What makes an antibody Fv score better, in prediction, against an Enterococcus LXG domain-containing protein

The surface covered here is a long, mostly helical patch, and its main feature is negative charge. Glutamates and aspartates line much of it, with serines and asparagines between them and only a few greasy or aromatic spots, chiefly a tyrosine, a methionine and some valines. The target is an LXG domain-containing protein from Enterococcus, and the sequence below may be just one domain of it. The structures come from a model, and the effects on binding are predicted by scoring those modelled interfaces, so nothing here has been measured.

Target sequence: MLTDDLKKIIELLLKVNRLYENKIFDASEILELKENTEGMYTELSNLKNTINTLNSMESKDAEELVSSFVGLYSDLNMIIDNVTEVKEFLVQGFPNMERIYEEQTGKKLDS

Starting antibody, heavy-chain then light-chain: VH: EVQLLESGGGLVQPGGSLRLSCAASGFKINFRDMAWVRQAPGKGLEWVSLLSYDGDDTYYADSVKGRFTISRDNSKNTLFLQMNRLRVEDTAVYFCVRVRRGTTGKYRLWGRGTLVTVSS VL: DIQMTQSPSTLSASVGDRVTMTCRASQTIIVDLAWYQQKPGKAPKLLIYQAFRLQSGIPSRFSGSGSGTEFTLTISSLQPDDVATYYCQQYYDLFTFGLGTKVEIK

The predicted pose of the binder on its target:
Amino acid sequence: MLTDDLKKIIELLLKVNRLYENKIFDASEILELKENTEGMYTELSNLKNTINTLNSMESKDAEELVSSFVGLYSDLNMIIDNVTEVKEFLVQGFPNMERIYEEQTGKKLDS
Amino acid sequence: EVQLLESGGGLVQPGGSLRLSCAASGFKINFRDMAWVRQAPGKGLEWVSLLSYDGDDTYYADSVKGRFTISRDNSKNTLFLQMNRLRVEDTAVYFCVRVRRGTTGKYRLWGRGTLVTVSS
Amino acid sequence: DIQMTQSPSTLSASVGDRVTMTCRASQTIIVDLAWYQQKPGKAPKLLIYQAFRLQSGIPSRFSGSGSGTEFTLTISSLQPDDVATYYCQQYYDLFTFGLGTKVEIK
């Protein structure tokens, strides 16, 4: 679910960039995003396994508890990193998006 | 291609100064934490300095604090390390490292290194 | 500062052997640990991040394990290309490296 949504967001941002003749994001920004989010599906799929482990926990087993919390810590770190990459990519486009808005409307966006 | 290329190494006498540069290509350094890591000949890796992308906070290893200054020029997409009052023990290959502000360490990128030799 | 202790300092093994090396942190770093491979004259190459996650493009014979203060890098079947020095690095609080484990073939 989250992985599909993040991939969809990336696809739509790139589609919008093409609609605007690649004037929102430049090629180096796109390349870095693609490299940094490569493998996102695999990385975030581990969360499903962690959820299944937590859901199936039946007894007080300290080793299982530690293993599960450490795994969840790492899974959440991967989520944070992938979400951050998408957010920072979006932020890089704001100056050009603001310029395009001003050119098309004659108005300043942040006034 | 995403790359880091260090330059500015060389031979310098103790007490001298040297400025290292690290040119980044394929990404913008103003959105990443950047670091310097050094390796003395035949020795292990030693963290030297970190520059955060937000707020421009700077961090230094105790061995270089007060002598080294990390900085960047975003218009040139270049990281710098100003090294003053150099000592023989500062002799090392200096690596520029892209460090993602984040939690996993996955995105680390290393330059090829530049040699600094501090000798009489 | 978080100190990282690697052992052994040098490890000799035959091609095909299972090789294990360890890294110990002076305080918990949860899993905020990376393993690097470095060959002479080259920059370090990331093998493992988050203690156990294999970096893209790294052979599956490399694996990492551990959490808290004790961590292990394993090469399931040593190859000639694996002759290198291996470093662990914590990134829980700033960065520190272990002194390295040099792997040689007998």

Residues are numbered sequentially along each chain, not by an antibody scheme. At the start, heavy-chain CDR-H1 meets one end of the patch: Lys28 forms salt bridges with target Asp26 and Glu29, and Arg32 does so with target Glu32 and Glu85. In CDR-H3, Arg100 pairs with target Asp81 and Glu85, and Thr103 and Thr104 sit by target Asn77 and Asp81. The light-chain covers the other end, with Asp32 on target Tyr73 and Arg53 on target Ser74, Asp75 and Met78.

The first variant combines heavy-chain Phe27→Ala and Tyr53→Ile with light-chain Asp32→His. Phe27 rests against target Glu32, Tyr53 has no steady contact, and Asp32 hydrogen-bonds to target Tyr73 and lies against it. The predicted binding is about level with the starting design, which therefore remains the parent. Ala27 and Ile53 make only faint contacts, while His32 keeps both the hydrogen bond and the packing with Tyr73. That is probably because histidine is also polar and can sit against an aromatic ring.

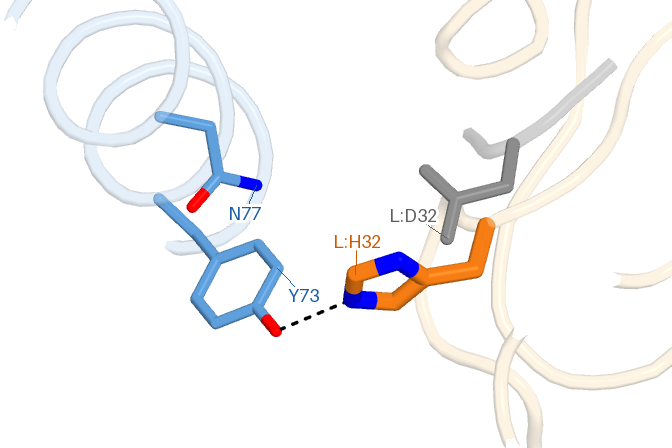
Close-up of light-chain Asp32→His with target Tyr73 and Asn77; the old side chain is gray, the new one orange and the target's residues blue. Here and below, any dashes link polar atoms that lie close in one sampled model; only those that persist from model to model count as bonds in the text.

The next variant changes four heavy-chain residues: Phe31→Arg, Arg32→Gln, Lys106→Arg and Tyr107→Phe. Phe31 touches target Val91 and Gln92, Arg32 bridges target Glu32 and Glu85, Lys106 bridges Glu43, and Tyr107 hydrogen-bonds to the backbone of Asn36. The result is a predicted gain, so all four substitutions carry forward into a new parent. Arg31 now lies on Gln92, Gln32 keeps a hydrogen bond to Glu32, Arg106 bridges Glu43 and Asp81, and Phe107 has no steady contact. Heavy-chain Tyr53 also gains contact with Glu88, and Arg98 shifts its salt bridge from Glu32 to Glu35. Extra positive charge at 31 plausibly suits this acidic surface, but the four changes can't be separated.

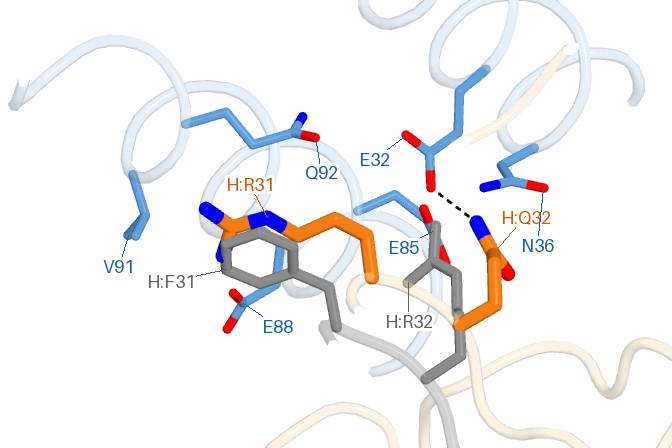
Close-up of heavy-chain Phe31→Arg and Arg32→Gln with target Glu32, Asn36, Glu85, Glu88, Val91 and Gln92.

From that parent comes a heavy-chain variant with Tyr53→Phe, Gly102→Gln and Arg108→Gln. Tyr53 lies against target Glu88, Gly102 only grazes Asp81, and Arg108 hydrogen-bonds to the backbone of Glu35. This one scores below the parent, which stays. Phe53 still reaches Glu88 and Gln102 gains contact with Thr84, but Gln108 merely brushes Asn36. Salt bridges from Arg98 to Glu35 and from Arg101 to Glu32 vanish as well. Lost charge pairing is the likeliest reason, with no single substitution to blame.

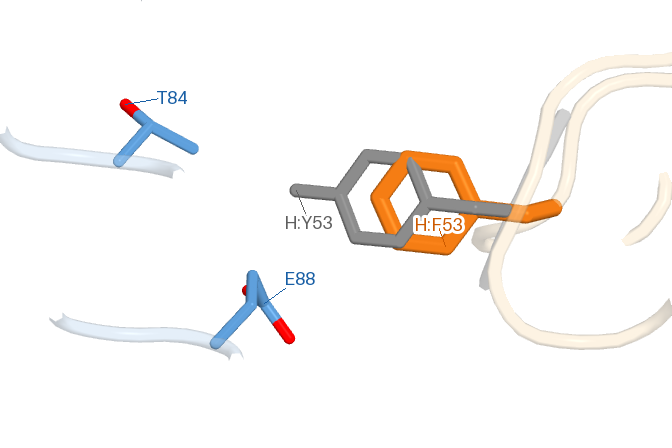
Close-up of heavy-chain Tyr53→Phe with target Thr84 and Glu88.

The following variant is all light-chain: Ile30→Tyr, Tyr49→Gln, Arg53→Asn and Tyr92→Asn. Ile30 sits on target Tyr73, and Tyr49 hydrogen-bonds to Glu43 and covers Met78. Arg53 bridges Asp75, hydrogen-bonds to Ser74 and the backbone of Glu43, and lies on Met78. Tyr92 grazes Tyr73. There is a large predicted loss, and the parent is unchanged. Tyr30 and Gln49 hold most of the old contacts, whereas Asn53 has only faint ones. Asparagine is shorter and uncharged, so it probably can't replace what arginine does beside Asp75.

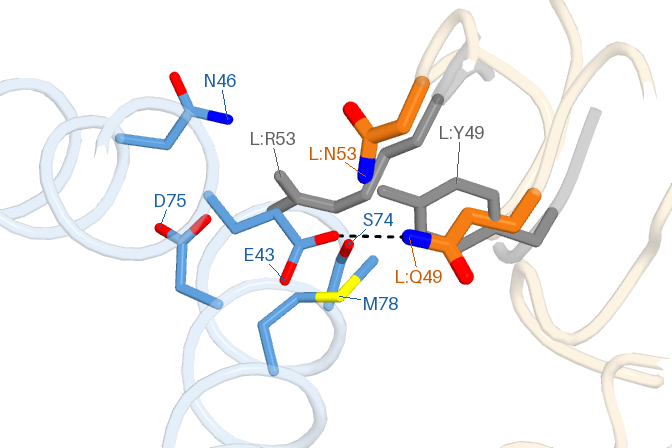
Close-up of light-chain Arg53→Asn and Tyr49→Gln with target Glu43, Asn46, Ser74, Asp75 and Met78.

Next come heavy-chain Arg31→Thr, Arg101→His and Arg108→Lys. In the parent, Arg31 touches target Gln92, Arg101 bridges Glu32 and Glu85 while lying on Thr84, Glu85 and Glu88, and Arg108 bonds to the backbone of Glu35. The variant scores far below the parent, so none of it is kept. Thr31 still meets Gln92 and Lys108 finds Asn36, but His101 retains only packing on Thr84 and Glu88. Histidine is smaller and usually less charged than arginine, which may explain the missing salt bridges.

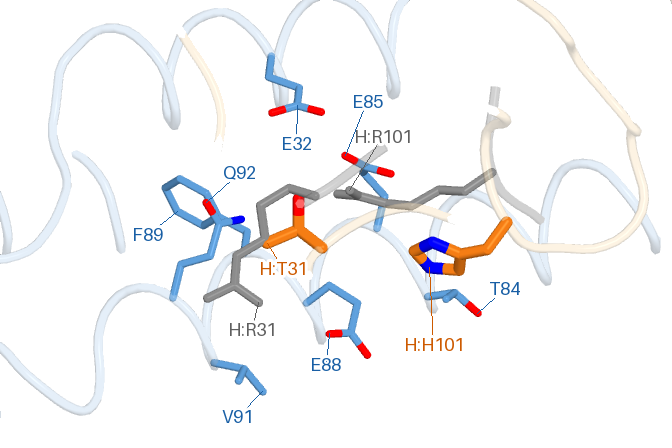
Close-up of heavy-chain Arg101→His and Arg31→Thr with target Glu32, Thr84, Glu85, Glu88, Phe89, Val91 and Gln92.

Another variant of the same parent pairs heavy-chain Arg31→Phe, Tyr53→Phe and Arg106→Glu with light-chain Val31→Ile. Arg31 touches target Gln92, Tyr53 touches Glu88, Arg106 bridges Glu43 and Asp81, and light-chain Val31 sits on Val70 and Tyr73. Again the predicted loss is large, and the parent holds. Phe31 moves onto Val91, Phe53 keeps Glu88, and light-chain Ile31 even adds Ser74. Glu106 touches nothing steadily, and a negative side chain near Glu43 and Asp81 would be expected to be repelled.

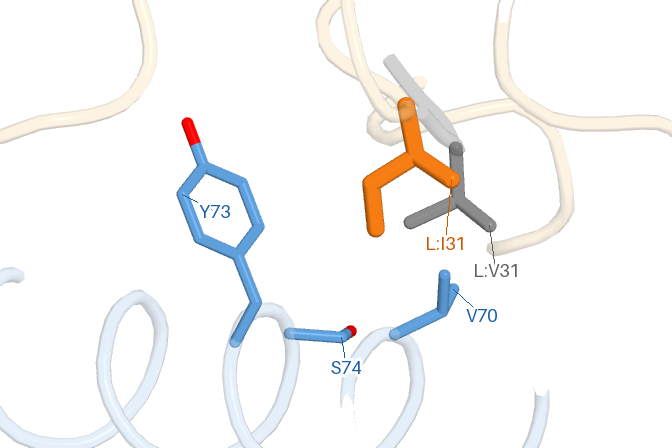
Close-up of light-chain Val31→Ile with target Val70, Tyr73 and Ser74.

Heavy-chain Arg31→Lys and Thr103→Leu are then combined with light-chain Arg53→Glu. Arg31 lies on target Gln92. Thr103 hydrogen-bonds to Asn77 and Asp81 through its side chain, to Asp81 through its backbone, and packs on Asn77 and Ile80. Arg53 holds Asp75, Ser74, Met78 and the backbone of Glu43. The variant is predicted to bind far worse than the parent, which remains. Leu103 keeps the packing and the backbone bond but loses the side-chain bonds, and Glu53 keeps Met78 and bonds to Asn46. Reversing the charge next to Asp75 is a likely contributor.

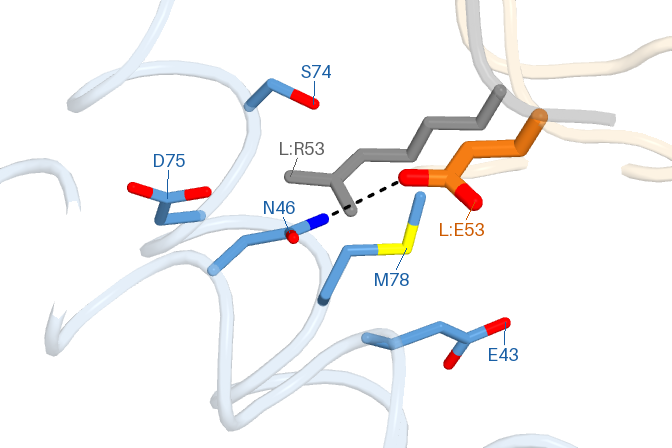
Close-up of light-chain Arg53→Glu with target Glu43, Asn46, Ser74, Asp75 and Met78.

The heavy-chain variant after it has Lys28→Pro, Gly102→Ser and Thr103→Ile. Lys28 bridges target Asp26 and Glu29, Gly102 is only close to Asp81, and Thr103 makes the Asn77, Ile80 and Asp81 contacts just described. It scores below the parent, so the parent carries on. Pro28 and Ser102 touch nothing steadily, and Ile103 is left with Ile80 alone. Proline has no charge to offer the acids, and isoleucine has no polar group for Asn77 or Asp81. Either loss could matter.

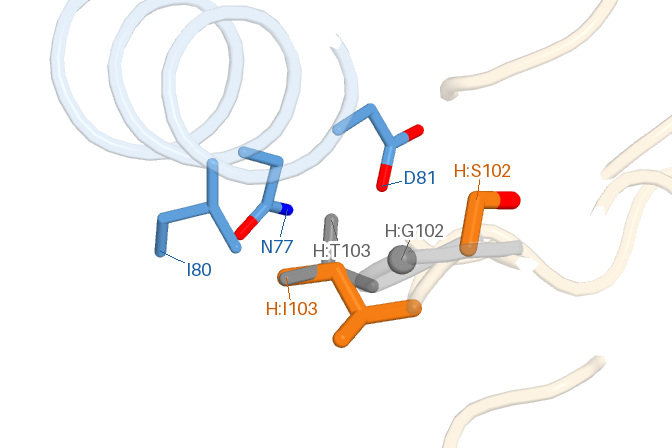
Close-up of heavy-chain Thr103→Ile and Gly102→Ser with target Asn77, Ile80 and Asp81.

Four heavy-chain substitutions arrive together next: Arg31→Lys, Tyr53→Phe, Arg98→Ala and Arg100→Gly. Arg31 touches target Gln92, Tyr53 touches Glu88, and Arg98 bridges Glu35. Arg100 bridges Glu85, packs on Asp81 and Glu85, and bonds to the backbones of Asn36 and Asp81. The predicted binding drops a long way, and the parent is retained. Only Phe53 keeps its contact; the other three new residues have none, and salt bridges from Lys28 and Arg106 go too. Removing two positive side chains from an acidic surface is the probable cause.

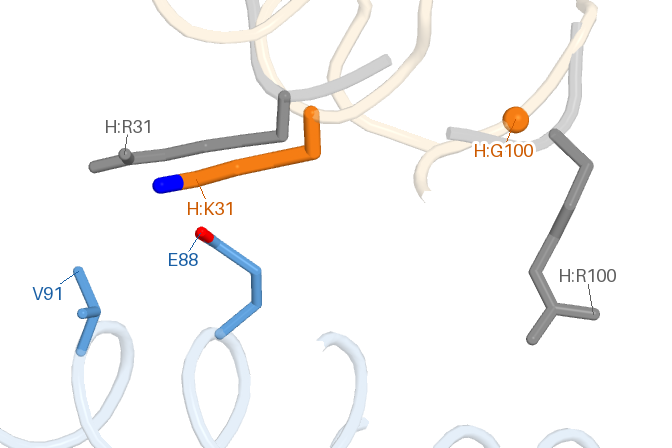
Close-up of heavy-chain Arg100→Gly and Arg31→Lys with target Glu88 and Val91, the old binder laid onto the new pose.

Heavy-chain Arg31→Leu, Tyr53→Ile and Arg101→Asn now join light-chain Ile30→Pro. Arg31 meets target Gln92, Tyr53 meets Glu88, Arg101 bridges Glu32 and Glu85, and Ile30 sits on Tyr73. Compared with the parent, this is a large predicted loss, and nothing is carried over. Leu31 and Pro30 keep their neighbors, but Ile53 and Asn101 are reduced to faint contacts. Asn101 lacks the charge and reach of arginine, which fits the lost salt bridges.

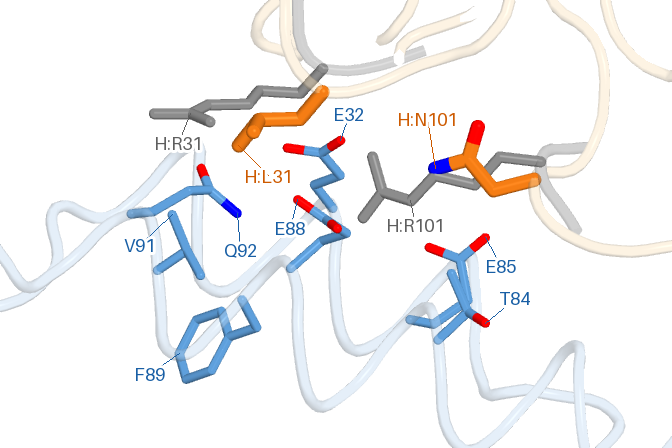
Close-up of heavy-chain Arg101→Asn and Arg31→Leu with target Glu32, Thr84, Glu85, Glu88, Phe89, Val91 and Gln92.

The next variant has heavy-chain Gly26→Lys and Arg106→His plus light-chain Val31→Thr. Gly26 grazes target Ser28 and Leu31, Arg106 bridges Glu43 and Asp81, and Val31 packs on Val70 and Tyr73. It scores above the parent, so these three substitutions are kept and this design becomes the new parent. The contacts don't clearly say why: Lys26 and Thr31 make only light contact, and His106 makes none that is steady. Heavy-chain Arg100 does pick up a salt bridge with Asp81, which may make up for part of what Arg106 gave.

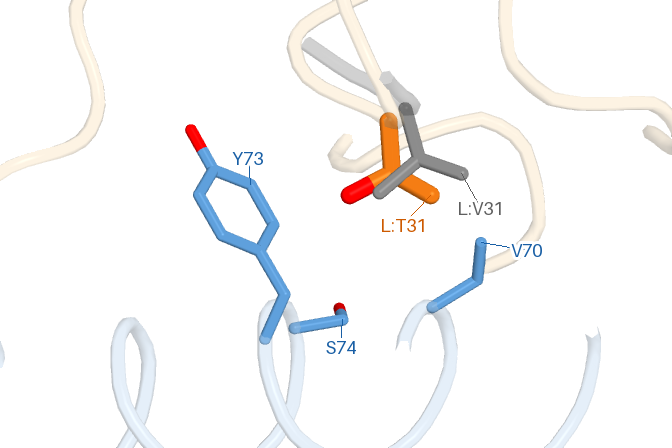
Close-up of light-chain Val31→Thr with target Val70, Tyr73 and Ser74.

Against this newer parent stands a variant with heavy-chain Arg101→Pro and light-chain Asp32→Ala, Phe52→Tyr and Tyr92→Pro. Arg101 bridges target Glu32 and Glu85, Asp32 hydrogen-bonds to Tyr73, Phe52 packs on Ser74, and Tyr92 grazes Tyr73. The predicted loss is large and the parent stands. The model gives no interface reliable enough to read new contacts from. Proline can't form Arg101's salt bridges and alanine can't form Asp32's side-chain hydrogen bond, so both are suspects.

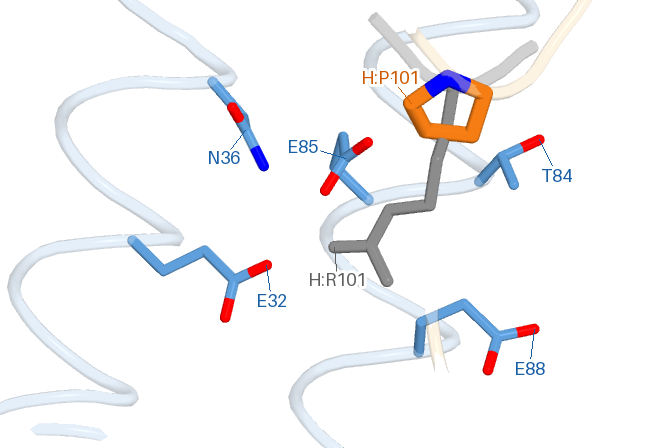
Close-up of heavy-chain Arg101→Pro with target Glu32, Asn36, Thr84, Glu85 and Glu88.

Heavy-chain Lys26→Gly, Gln32→Arg and Thr103→Pro are next, with light-chain Arg53→Tyr. The first two restore starting residues. Lys26 grazes target Ser28, Gln32 hydrogen-bonds to Glu32, Thr103 holds Asn77, Ile80 and Asp81, and Arg53 holds Asp75, Ser74, Met78 and the backbone of Glu43. The variant falls far below the parent in predicted binding and is dropped. Arg32 does regain salt bridges with Glu32 and Glu85, but Pro103 loses every hydrogen bond, and light-chain Tyr53 loses Asp75 and Ser74. Tyrosine has no positive charge for Asp75, a plausible part of the loss.

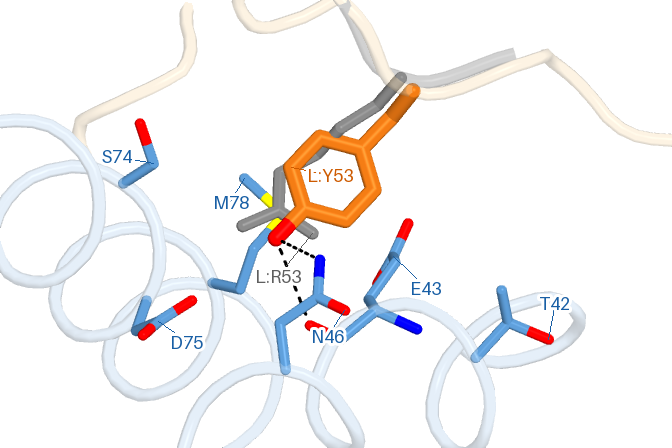
Close-up of light-chain Arg53→Tyr with target Thr42, Glu43, Asn46, Ser74, Asp75 and Met78.

Then come heavy-chain Gly102→Asp and Thr103→Trp with light-chain Asp32→Phe. Gly102 is close to target Asp81 and Thr84, Thr103 bonds to Asn77 and Asp81, and Asp32 bonds to Tyr73. A large predicted loss follows, and the parent is kept. With no trustworthy placement of the variant, its contacts stay unknown. Tryptophan is far bulkier than threonine, and an aspartate beside Asp81 adds like charge; either could hurt.

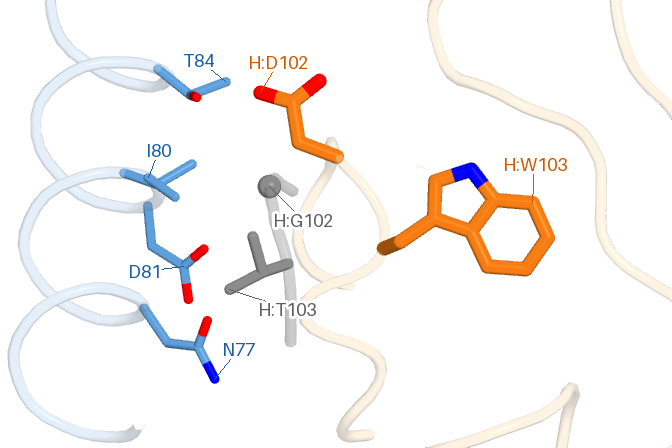
Close-up of heavy-chain Thr103→Trp and Gly102→Asp with target Asn77, Ile80, Asp81 and Thr84, the variant laid onto the earlier design's pose.

Heavy-chain Arg101→Leu and Arg108→Asp are now tried with light-chain Arg53→Tyr. Arg101 bridges target Glu32 and Glu85, Arg108 bonds to Asn36 and the backbone of Glu35, and Arg53 bridges Asp75. The predicted score is far lower than the parent's, which stays in place. The modelled interface is again too uncertain to describe. All three substitutions remove positive charge, and one adds negative charge, which is probably a poor match for so acidic a surface.

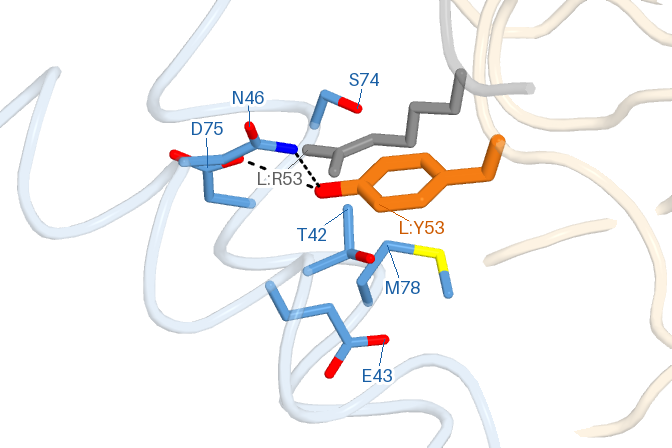
Close-up of light-chain Arg53→Tyr with target Thr42, Glu43, Asn46, Ser74, Asp75 and Met78.

The same parent next takes heavy-chain Arg101→His and Arg108→Thr with light-chain Ile30→Leu. The two arginines make the contacts just listed, and Ile30 packs on target Tyr73. This variant, too, is predicted to bind much more weakly, and the parent is unchanged. Leu30 stays on Tyr73, but His101 touches only Thr84 and Thr108 nothing steadily, while Arg100 loses its salt bridge with Asp81. The shorter side chains probably can't cover what the arginines did.

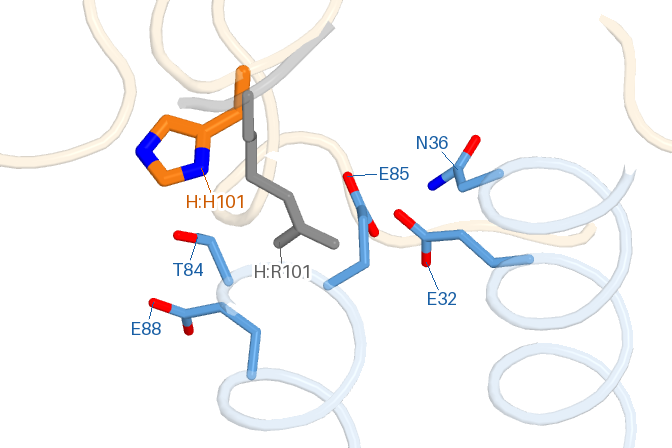
Close-up of heavy-chain Arg101→His with target Glu32, Asn36, Thr84, Glu85 and Glu88.

A further variant brings heavy-chain Arg31→Lys and Arg98→Trp together with light-chain Tyr49→Lys and Arg53→Asn. In this parent Arg31 bridges target Glu88, Arg98 only grazes Glu32, Glu35 and Asn36, Tyr49 bonds to Glu43 and covers Met78, and Arg53 bridges Asp75. The predicted loss is large, with the parent kept. No dependable pose shows where the new side chains go. Losing Arg53's charge beside Asp75 is one likely factor among four changes.

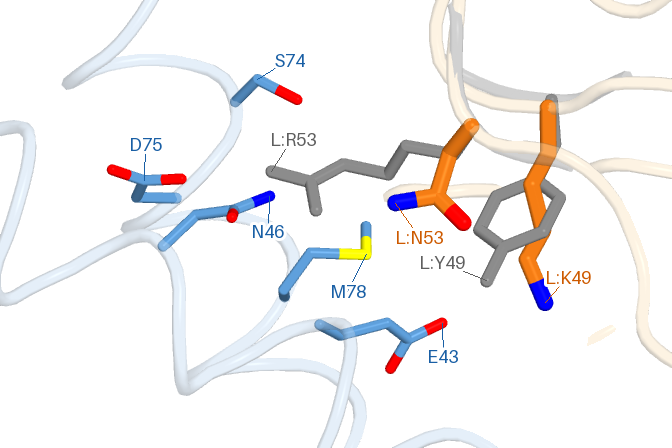
Close-up of light-chain Arg53→Asn and Tyr49→Lys with target Glu43, Asn46, Ser74, Asp75 and Met78, the variant laid onto the earlier design's pose.

Heavy-chain Arg98→Ile and Gly102→Leu are paired with light-chain Asp32→Gly in the next variant. Arg98 and Gly102 have only slight contacts, with target Glu32, Glu35 and Asn36 and with Asp81 and Thr84 respectively, while Asp32 bonds to Tyr73. It scores far below the parent and is not carried forward. The model can't settle on an interface, so the contacts offer no explanation. Glycine has no side chain to bond to Tyr73, which may be part of it.

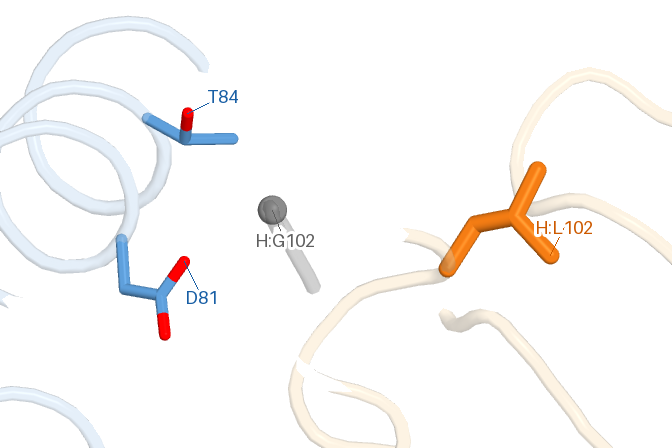
Close-up of heavy-chain Gly102→Leu with target Asp81 and Thr84, the variant laid onto the earlier design's pose.

That was the last variant, so the best design is the parent set by heavy-chain Gly26→Lys and Arg106→His with light-chain Val31→Thr. Relative to the start it carries heavy-chain Gly26→Lys, Phe31→Arg, Arg32→Gln, Lys106→His and Tyr107→Phe, and light-chain Val31→Thr. Its predicted gain over the start is large.

Best design, heavy-chain then light-chain: VH: EVQLLESGGGLVQPGGSLRLSCAASKFKINRQDMAWVRQAPGKGLEWVSLLSYDGDDTYYADSVKGRFTISRDNSKNTLFLQMNRLRVEDTAVYFCVRVRRGTTGHFRLWGRGTLVTVSS VL: DIQMTQSPSTLSASVGDRVTMTCRASQTIITDLAWYQQKPGKAPKLLIYQAFRLQSGIPSRFSGSGSGTEFTLTISSLQPDDVATYYCQQYYDLFTFGLGTKVEIK

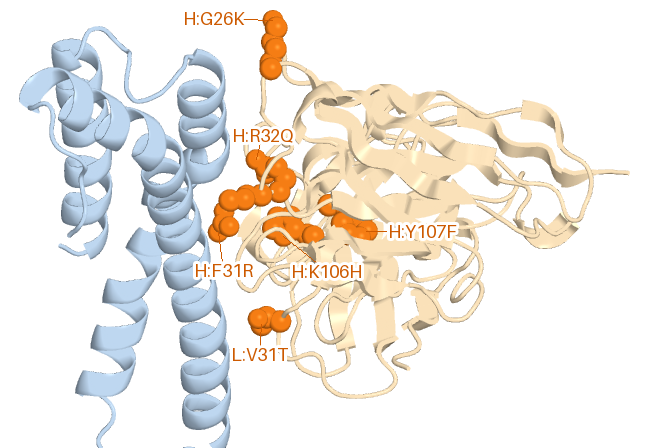
The whole final complex, with the target pale blue, the binder pale orange and the side chains that differ from the start as orange spheres.

What does this target want? Above all, the predictions favor well-placed positive charge. Heavy-chain Arg101 faces target Glu32 and Glu85, and light-chain Arg53 faces Asp75; every replacement at either position comes with a large predicted loss, though always alongside other changes. Heavy-chain Arg31, Arg100 and Arg108 also look worth keeping, as does Lys28 near Asp26 and Glu29. Charge isn't needed everywhere, since heavy-chain Gln32 and His106 both sit in the best design.

Heavy-chain position 103 favors a small side chain that can hydrogen-bond, as Thr does with Asn77 and Asp81; Leu, Ile, Pro and Trp all appear in variants that score lower. Gly102 next to it is best left alone, on the same shared evidence. On the light-chain, position 32 favors a polar side chain for Tyr73: His holds level in the starting design, while Ala, Phe and Gly come with large predicted losses. Tyr49, which reaches Glu43 and Met78, is also safer kept.

The clearest thing to avoid is new negative charge. Glu at heavy-chain 106, Asp at heavy-chain 102 or 108, and Glu at light-chain 53 all occur in variants predicted to be far worse. Keeping a packing contact isn't enough either, because several poorly scoring variants do so while losing salt bridges or hydrogen bonds. As most substitutions came in groups, single changes at these positions would be the most informative next test.